# Tuning a minibinder against a bacterial VOC family protein

The target is a bacterial VOC family protein.

Target sequence: MQGKGVMPSLTVNNLQQSLDFFGGLGFEVEDRWEDKGVLLGAMLKAGDARLGLSQDDGKKGRDRTKGVGLRIYIEAADDIDQVAARAKAAGIALTSEPHDTEWGARAFEVTEPSGFLLTIASPASR

Starting minibinder: GNVPIAIQLDPDATADDLEDVQAIGYVDGVIARVTFDLDDDGNIVAEVDADDITDEEAEEILELAEEAFFGLGRRLLFRLIRN

Folding the sequences together gives this model.
Amino acid sequence: MQGKGVMPSLTVNNLQQSLDFFGGLGFEVEDRWEDKGVLLGAMLKAGDARLGLSQDDGKKGRDRTKGVGLRIYIEAADDIDQVAARAKAAGIALTSEPHDTEWGARAFEVTEPSGFLLTIASPASR
Amino acid sequence: GNVPIAIQLDPDATADDLEDVQAIGYVDGVIARVTFDLDDDGNIVAEVDADDITDEEAEEILELAEEAFFGLGRRLLFRLIRN
């Protein structure tokens, strides 16, 4: 499909580890880029959600904690309890179990391996 | 008409905190990397980096990023960086 768009992209400590993590949340790899056989980046998709991942090049220390000062909010149309259960079955530890939010959504929280804080939430019903 | 993934900055976020978050923009086969910074007033400032991108294509990508990521009450000042 030709057109225009934009998606967020995260720099991560270990790209394959992050790919496995987002795979457990139901993301699929849509595209990837390599250089000399080394995976440098990927674009992921889950329904209408699109997300880029880039391998930290190590110039400032690859394993420094990422995601300080921000959160990533992912809206999912799926049953949130089922998404959480599948994530757990894939080996992902939740930092918050599914719960009802004050704004009328159902949500759970996880931490991406590099440090990014994620909230996975249903659309608000109120 | 929603962006299902949003980036929510803490109120006291700093420019260093945006270092690990970017965007990928595309217009008719041109792919661009968008990076973010903060100015002294706390506005989000974005820069587009791509081979062979026109000013018009860069502006379109920046407008999409503003709408998609930080439209929840934050302003983007794209032009203060380059022109």

All structures here are computed rather than measured, so read every effect on binding as a prediction.

## Around the binder's first helix

Problem: I'm worried that mutating the binder's aspartate 20 to glutamate and glutamine 22 to leucine might wreck binding. Should I be?

Solution: Yes, binding is predicted to worsen, so the starting design remains the parent sequence. Glu20, in the first helix, keeps the salt bridge to target Arg64. Leu22, in the second strand, packs against target Ser9 but cannot make glutamine's hydrogen bond to target Thr11. That missing polar contact may be the cost.

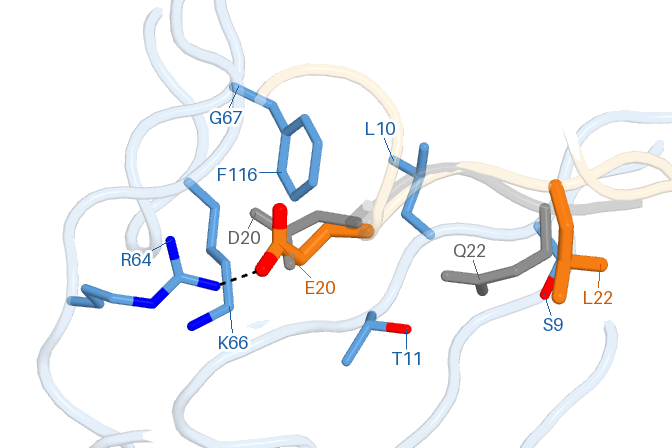
Aspartate 20 to glutamate and glutamine 22 to leucine near target Ser9, Thr11 and Arg64, with old side chains gray, new ones orange and target residues blue. Dashes in these pictures mark polar contacts in a single prediction; the discussion ignores those that don't recur across predictions.

Problem: Does the mutant with aspartate 10 to threonine and phenylalanine 69 to histidine represent an improvement?

Solution: No, predicted binding is neither better nor worse, and the parent sequence stays. Thr10, in a loop, adds a hydrogen bond to the backbone of target Gly69. His69 gives up phenylalanine's packing on target Val6, Met7 and Pro8, while binder Phe70 reaches Val6. The gains and losses may cancel.

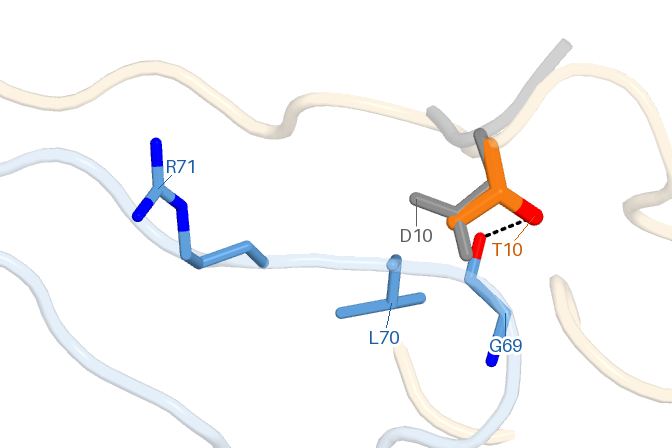
Aspartate 10 to threonine beside target Gly69, Leu70 and Arg71.

Problem: If the binder carried aspartate 17 to tyrosine, glutamate 19 to leucine and phenylalanine 69 to tyrosine, would it bind more strongly?

Solution: No, it is expected to weaken, and the mutant is dropped. Tyr17 packs on target Val68 as aspartate did. Leu19 still touches target Lys60 but lacks the charge for a salt bridge, and Tyr69 keeps only target Pro8. Since histidine at 69 was tolerated with less packing, the first helix is the likelier source of trouble.

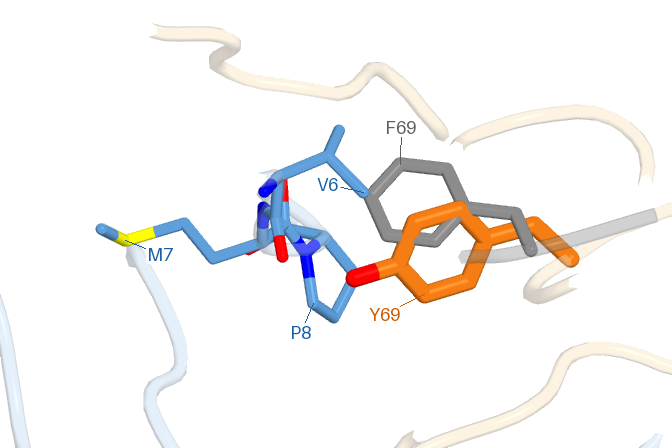
Phenylalanine 69 to tyrosine beside target Val6, Met7 and Pro8.

## The flanks of the paired strands

Problem: Could leucine 9 to glycine and leucine 64 to valine boost affinity?

Solution: No, they likely reduce it, so neither is kept. Gly9, in the first strand, has no side chain to replace leucine's packing on target Leu70. Val64, in the second helix, shifts from target Gly5 and Val6 to Lys4 and Gly5, and binder Glu60 loses its salt bridge to Lys4. Glycine also tends to destabilize strands, which may add to the loss.

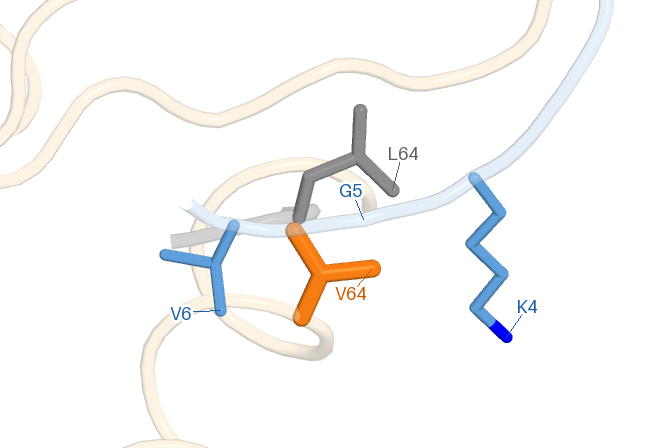
Leucine 64 to valine beside target Lys4, Gly5 and Val6.

Problem: Would alanine 13 to leucine with aspartate 17 to serine count as affinity maturation?

Solution: No, predicted affinity stays flat, and the parent sequence is unchanged. The larger Leu13 reaches from its loop to target Gly69 and Leu70, but binder Leu9 loses Leu70, suggesting that one leucine just replaces the other. Ser17 trades packing on target Val68 for a hydrogen bond to its backbone.

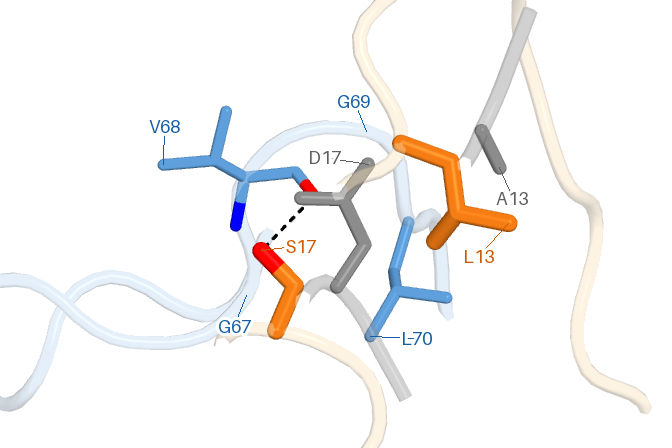
Alanine 13 to leucine and aspartate 17 to serine near target Val68, Gly69 and Leu70.

## The start of the target chain

Problem: Should I worry that valine 27 to alanine and glutamate 67 to arginine might spoil binding?

Solution: No, the model leaves binding about where it was, and the parent sequence stands. Ala27, at the end of the second strand, only grazes target Lys4, where valine packed. Position 67 has no lasting target contact with either charge. Neither side chain seems essential.

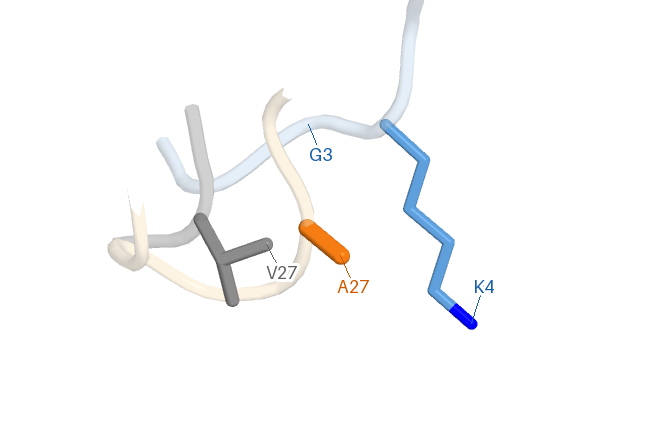
Valine 27 to alanine beside target Gly3 and Lys4.

Problem: Is the mutant with tyrosine 26 to tryptophan and leucine 72 to glutamate an improvement?

Solution: Yes, a predicted improvement, and it becomes the parent sequence. Trp26, in the second strand, gives up tyrosine's contacts with target Arg50. It keeps target Lys4, Gly5 and Met7, adds packing on Met1 and Val6, and hydrogen-bonds to the backbone of Gln2. Binder Gly29 also pairs with target Met1. The broad ring may help hold this stretch in place, although loop residue Glu72, which stays off the target, could contribute indirectly.

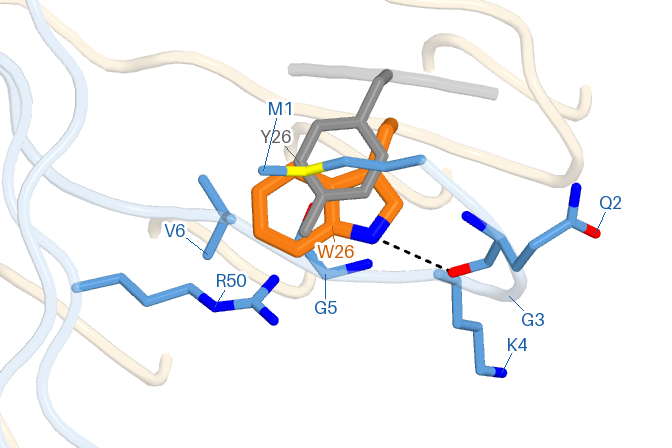
Tyrosine 26 to tryptophan among target Met1 through Val6 and Arg50.

Problem: With tryptophan 26 to tyrosine and phenylalanine 69 to leucine, would binding get stronger?

Solution: No, it is expected to stay about the same, so Trp26 and Phe69 remain. Tyr26 retains only the backbone bond to target Gly5, and Leu69 packs on target Val6 and Pro8 but not Met7. The contacts don't explain why so much lost packing costs so little, and the result cautions against crediting tryptophan alone for the previous gain.

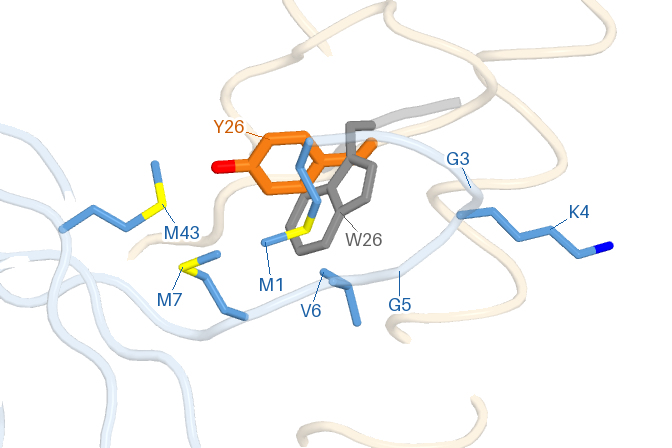
Tryptophan 26 to tyrosine near target Met1, Lys4, Gly5 and Met7.

## Salt bridges and the first strand

Problem: Could aspartate 20 to tryptophan and glutamate 60 to glutamine tighten the binder's hold?

Solution: No, binding likely stays level, and neither mutation is kept. Trp20 loses the salt bridge to target Arg64, but it also removes a negative charge near target Asp56 and packs across that patch, from Thr11 to Phe116. Gln60 loses the salt bridge to target Lys4. New packing and relieved repulsion may offset the missing charge pairs.

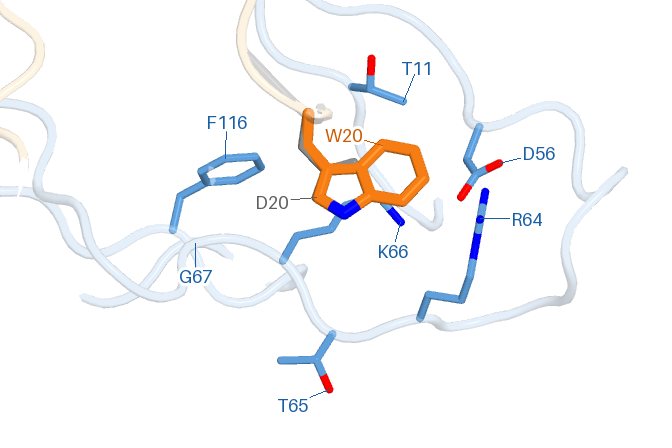
Aspartate 20 to tryptophan among target Thr11, Asp56, Arg64, Lys66 and Phe116.

Problem: Would isoleucine 5 to valine with isoleucine 7 to valine be an affinity-maturing change?

Solution: No, computed affinity holds steady, as does the parent sequence. Val5 keeps target Pro8, Ala49 and Ile74 but no longer reaches Leu51. Val7 keeps target Ile72 and picks up Pro8. Valine is greasy and strand-friendly like isoleucine, which probably makes the trim easy to absorb.

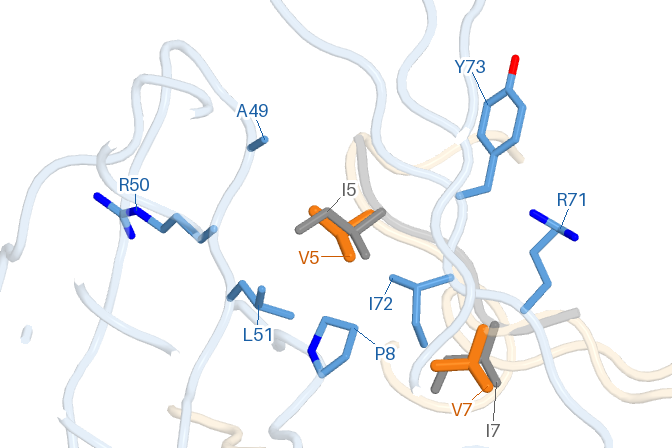
Isoleucine 5 to valine and isoleucine 7 to valine near target Pro8, Ala49, Leu51 and Ile72.

Problem: I'm worried about alanine 6 to methionine, glutamine 8 to glutamate and tryptophan 26 to proline. Should I be?

Solution: Yes, predicted binding is far worse, and the mutant is discarded. Met6 keeps its backbone bond to target Tyr73, and Glu8 adds a hydrogen bond to that tyrosine. Pro26 loses the ring's packing and the backbone bond to target Gly5, while binder Asp28 and Gly29 unpair from target Gly3 and Met1. Proline has no backbone NH to donate, so broken strand pairing is the likely cause, especially as tyrosine kept the Gly5 bond and was tolerated.

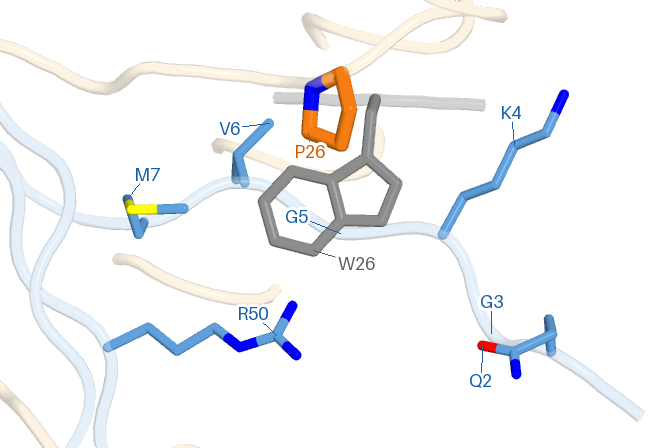
Tryptophan 26 to proline along target Gln2 through Met7.

Problem: Does combining isoleucine 5 to valine, glutamine 8 to glutamate and leucine 9 to phenylalanine improve binding?

Solution: Yes, the prediction improves, and all three first-strand mutations enter the parent sequence. Val5 again lets go of target Leu51, Glu8 gains the hydrogen bond to target Tyr73, and Phe9 takes over leucine's packing on target Leu70. Binder Ile7 now reaches Leu70 too, and binder Asp16 forms a salt bridge with target Lys60. A better fit around Leu70 is plausible, but no mutation is tested alone.

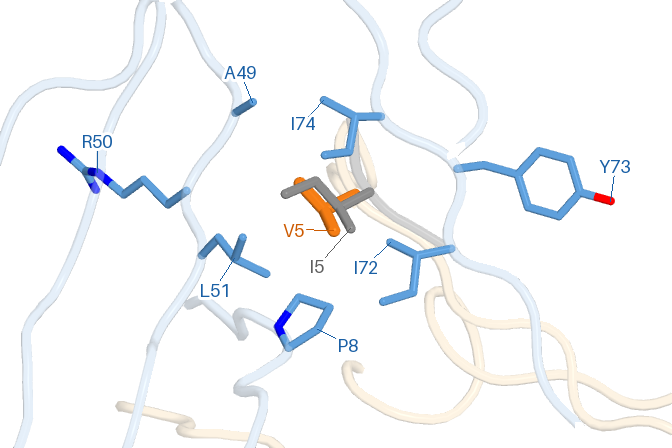
Isoleucine 5 to valine near target Pro8, Ala49, Leu51 and Ile74.

Problem: If the binder had aspartate 10 to asparagine and phenylalanine 70 to leucine, would binding strengthen?

Solution: No, modeled binding hardly moves, so the parent sequence stays. Asn10 keeps the backbone bond to target Gly69, which needs no charge. Leu70 in the binder loses phenylalanine's packing on target Tyr73, and binder Glu8 stops packing there too. That packing appears dispensable.

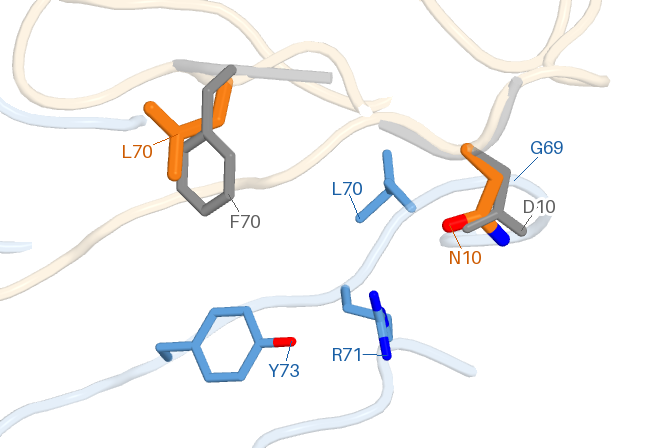
Aspartate 10 to asparagine and phenylalanine 70 to leucine near target Gly69 and Tyr73.

## Along both paired strands

Problem: Could alanine 23 to valine, isoleucine 24 to leucine and glutamate 60 to tyrosine boost binding?

Solution: No, they likely reduce it, and none is kept. Val23 packs on target Val6, which alanine only brushed. Leu24 keeps target Met7 but loses Ser9, and Tyr60 replaces the salt bridge to target Lys4 with packing. Losing that bridge was tolerated with glutamine, so the cost may lie in reshaping the second strand or in tyrosine's bulk.

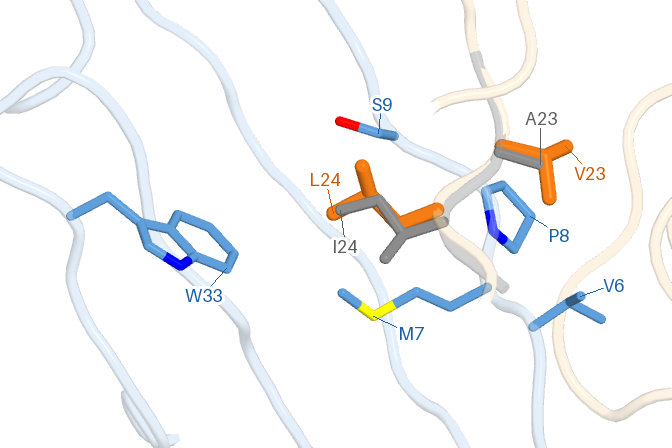
Alanine 23 to valine and isoleucine 24 to leucine along target Val6 through Ser9.

Problem: Would valine 5 to methionine with leucine 64 to threonine mature the binder's affinity?

Solution: No, affinity is predicted to stay flat, and the parent sequence carries on. The longer Met5 regains target Leu51, while Thr64 keeps target Gly5 and Val6 but drops Lys4. This tolerance of a smaller residue at 64 hints that Gly9, more than Val64, hurt the earlier mutant that paired them.

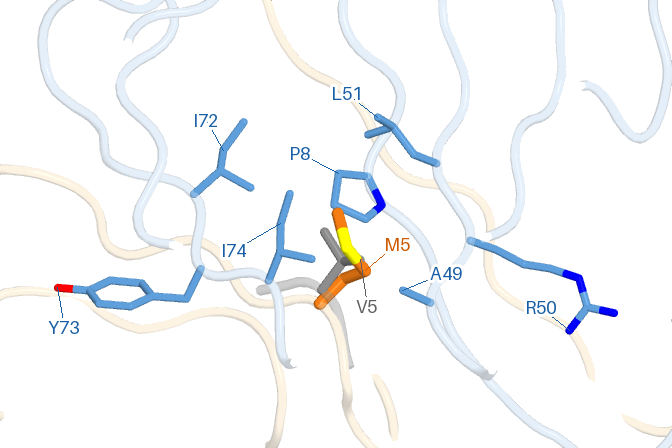
Valine 5 to methionine near target Pro8, Ala49, Leu51 and Ile74.

Problem: Should I fear that glutamine 22 to leucine and glycine 25 to tyrosine might wreck binding?

Solution: Yes, binding is predicted to fall sharply, so both are dropped. Leu22 again trades the hydrogen bond to target Thr11 for packing on Ser9. Tyr25 packs on target Val6, which glycine scarcely reached. This loss is larger than with the first Leu22 mutant, perhaps because the ring is too bulky here, though the contacts alone don't show that.

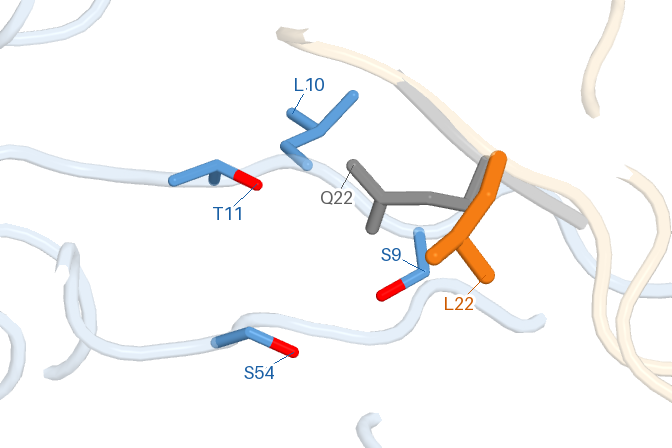
Glutamine 22 to leucine beside target Ser9, Leu10 and Thr11.

Problem: Is the mutant with glutamate 8 to glutamine and valine 21 to isoleucine an improvement?

Solution: No, it is computed to bind about equally well, and the parent sequence holds. Gln8 keeps the backbone bond to target Arg71 but loses contact with Tyr73. The slightly larger Ile21 adds target Leu10 to its packing on Leu70. Either these changes balance or neither matters much.

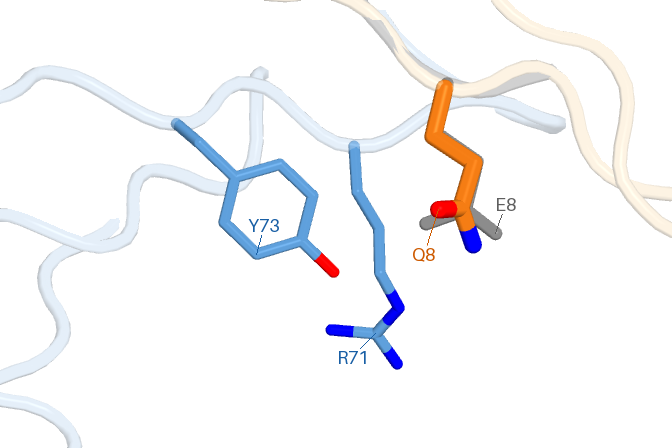
Glutamate 8 to glutamine beside target Arg71 and Tyr73.

Problem: If the binder carried isoleucine 7 to leucine and alanine 68 to aspartate, would binding get stronger?

Solution: No, the model has it weakening, so neither is kept. Leu7 touches the same target residues as isoleucine, Pro8, Leu70 and Ile72, and position 68 makes no stable target contact before or after. These contacts explain little, although binder Asp16 does lose its salt bridge to target Lys60. Leucine suits strands less than isoleucine or valine, and aspartate suits helices less than alanine, so the fold may suffer.

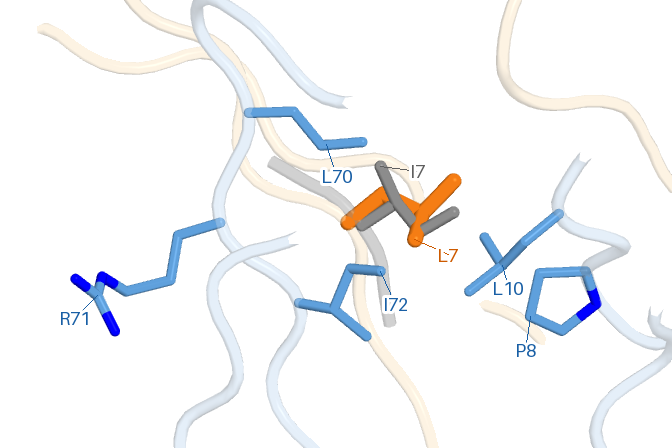
Isoleucine 7 to leucine near target Pro8, Leu70 and Ile72.

Problem: Could glutamate 19 to aspartate and glycine 25 to alanine raise affinity?

Solution: Yes, they likely do, and both join the parent sequence. Asp19 preserves the salt bridge to target Lys60 with a shorter side chain. Ala25 packs on target Val6, and binder Gln22 gains hydrogen bonds and packing with target Ser9. A methyl group may fill space and steady the strand where a ring is too large, though the credit cannot be split between the mutations.

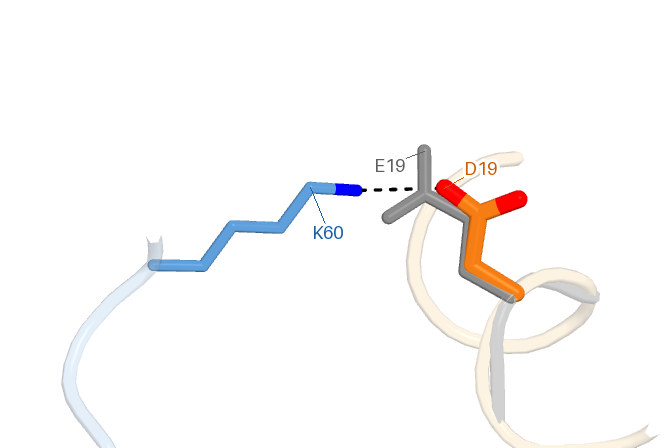
Glutamate 19 to aspartate beside target Lys60.

## What this target wants from a binder

That last mutant is the best design overall, predicted to bind far better than the start, with a confidently modeled interface. It carries Val5, Glu8, Phe9, Asp19, Ala25, Trp26 and Glu72.

Final minibinder: GNVPVAIEFDPDATADDLDDVQAIAWVDGVIARVTFDLDDDGNIVAEVDADDITDEEAEEILELAEEAFFGEGRRLLFRLIRN

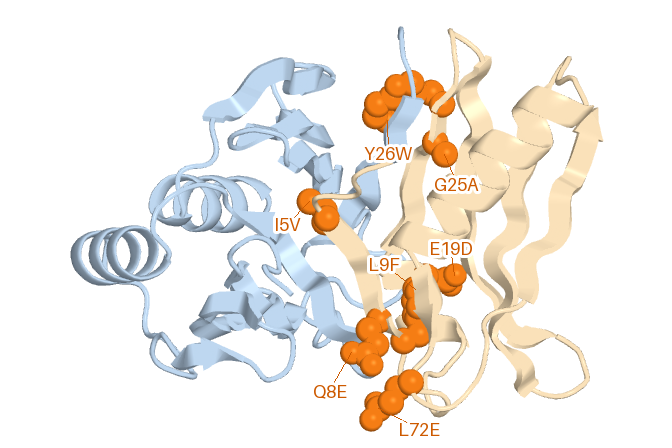
The final complex, with the target pale blue, the binder pale orange and side chains that differ from the start as orange spheres.

The predictions favor intact backbone pairing on two sides: binder residues 4 to 10 along target Gly69 to Glu75, and binder residues 20 to 29 along target Met1 to Thr11.

In the binder's first strand, they favor hydrophobic side chains facing target Pro8, Leu70 and Ile74: valine, isoleucine or methionine at 5, isoleucine or valine at 7, and phenylalanine or leucine at 9. In the second strand, they favor polar glutamine at 22 near target Ser9 and Thr11, isoleucine at 24, small alanine at 25 against target Val6, and an aromatic ring at 26. An acidic residue at 19 suits target Lys60, while the salt bridges from binder positions 20 and 60 appear replaceable.

The main things to avoid are proline at 26, bulk at 25, leucine at 22 and glycine at 9. Each was tried only alongside other mutations, so these warnings are inferences from mutants predicted to bind worse.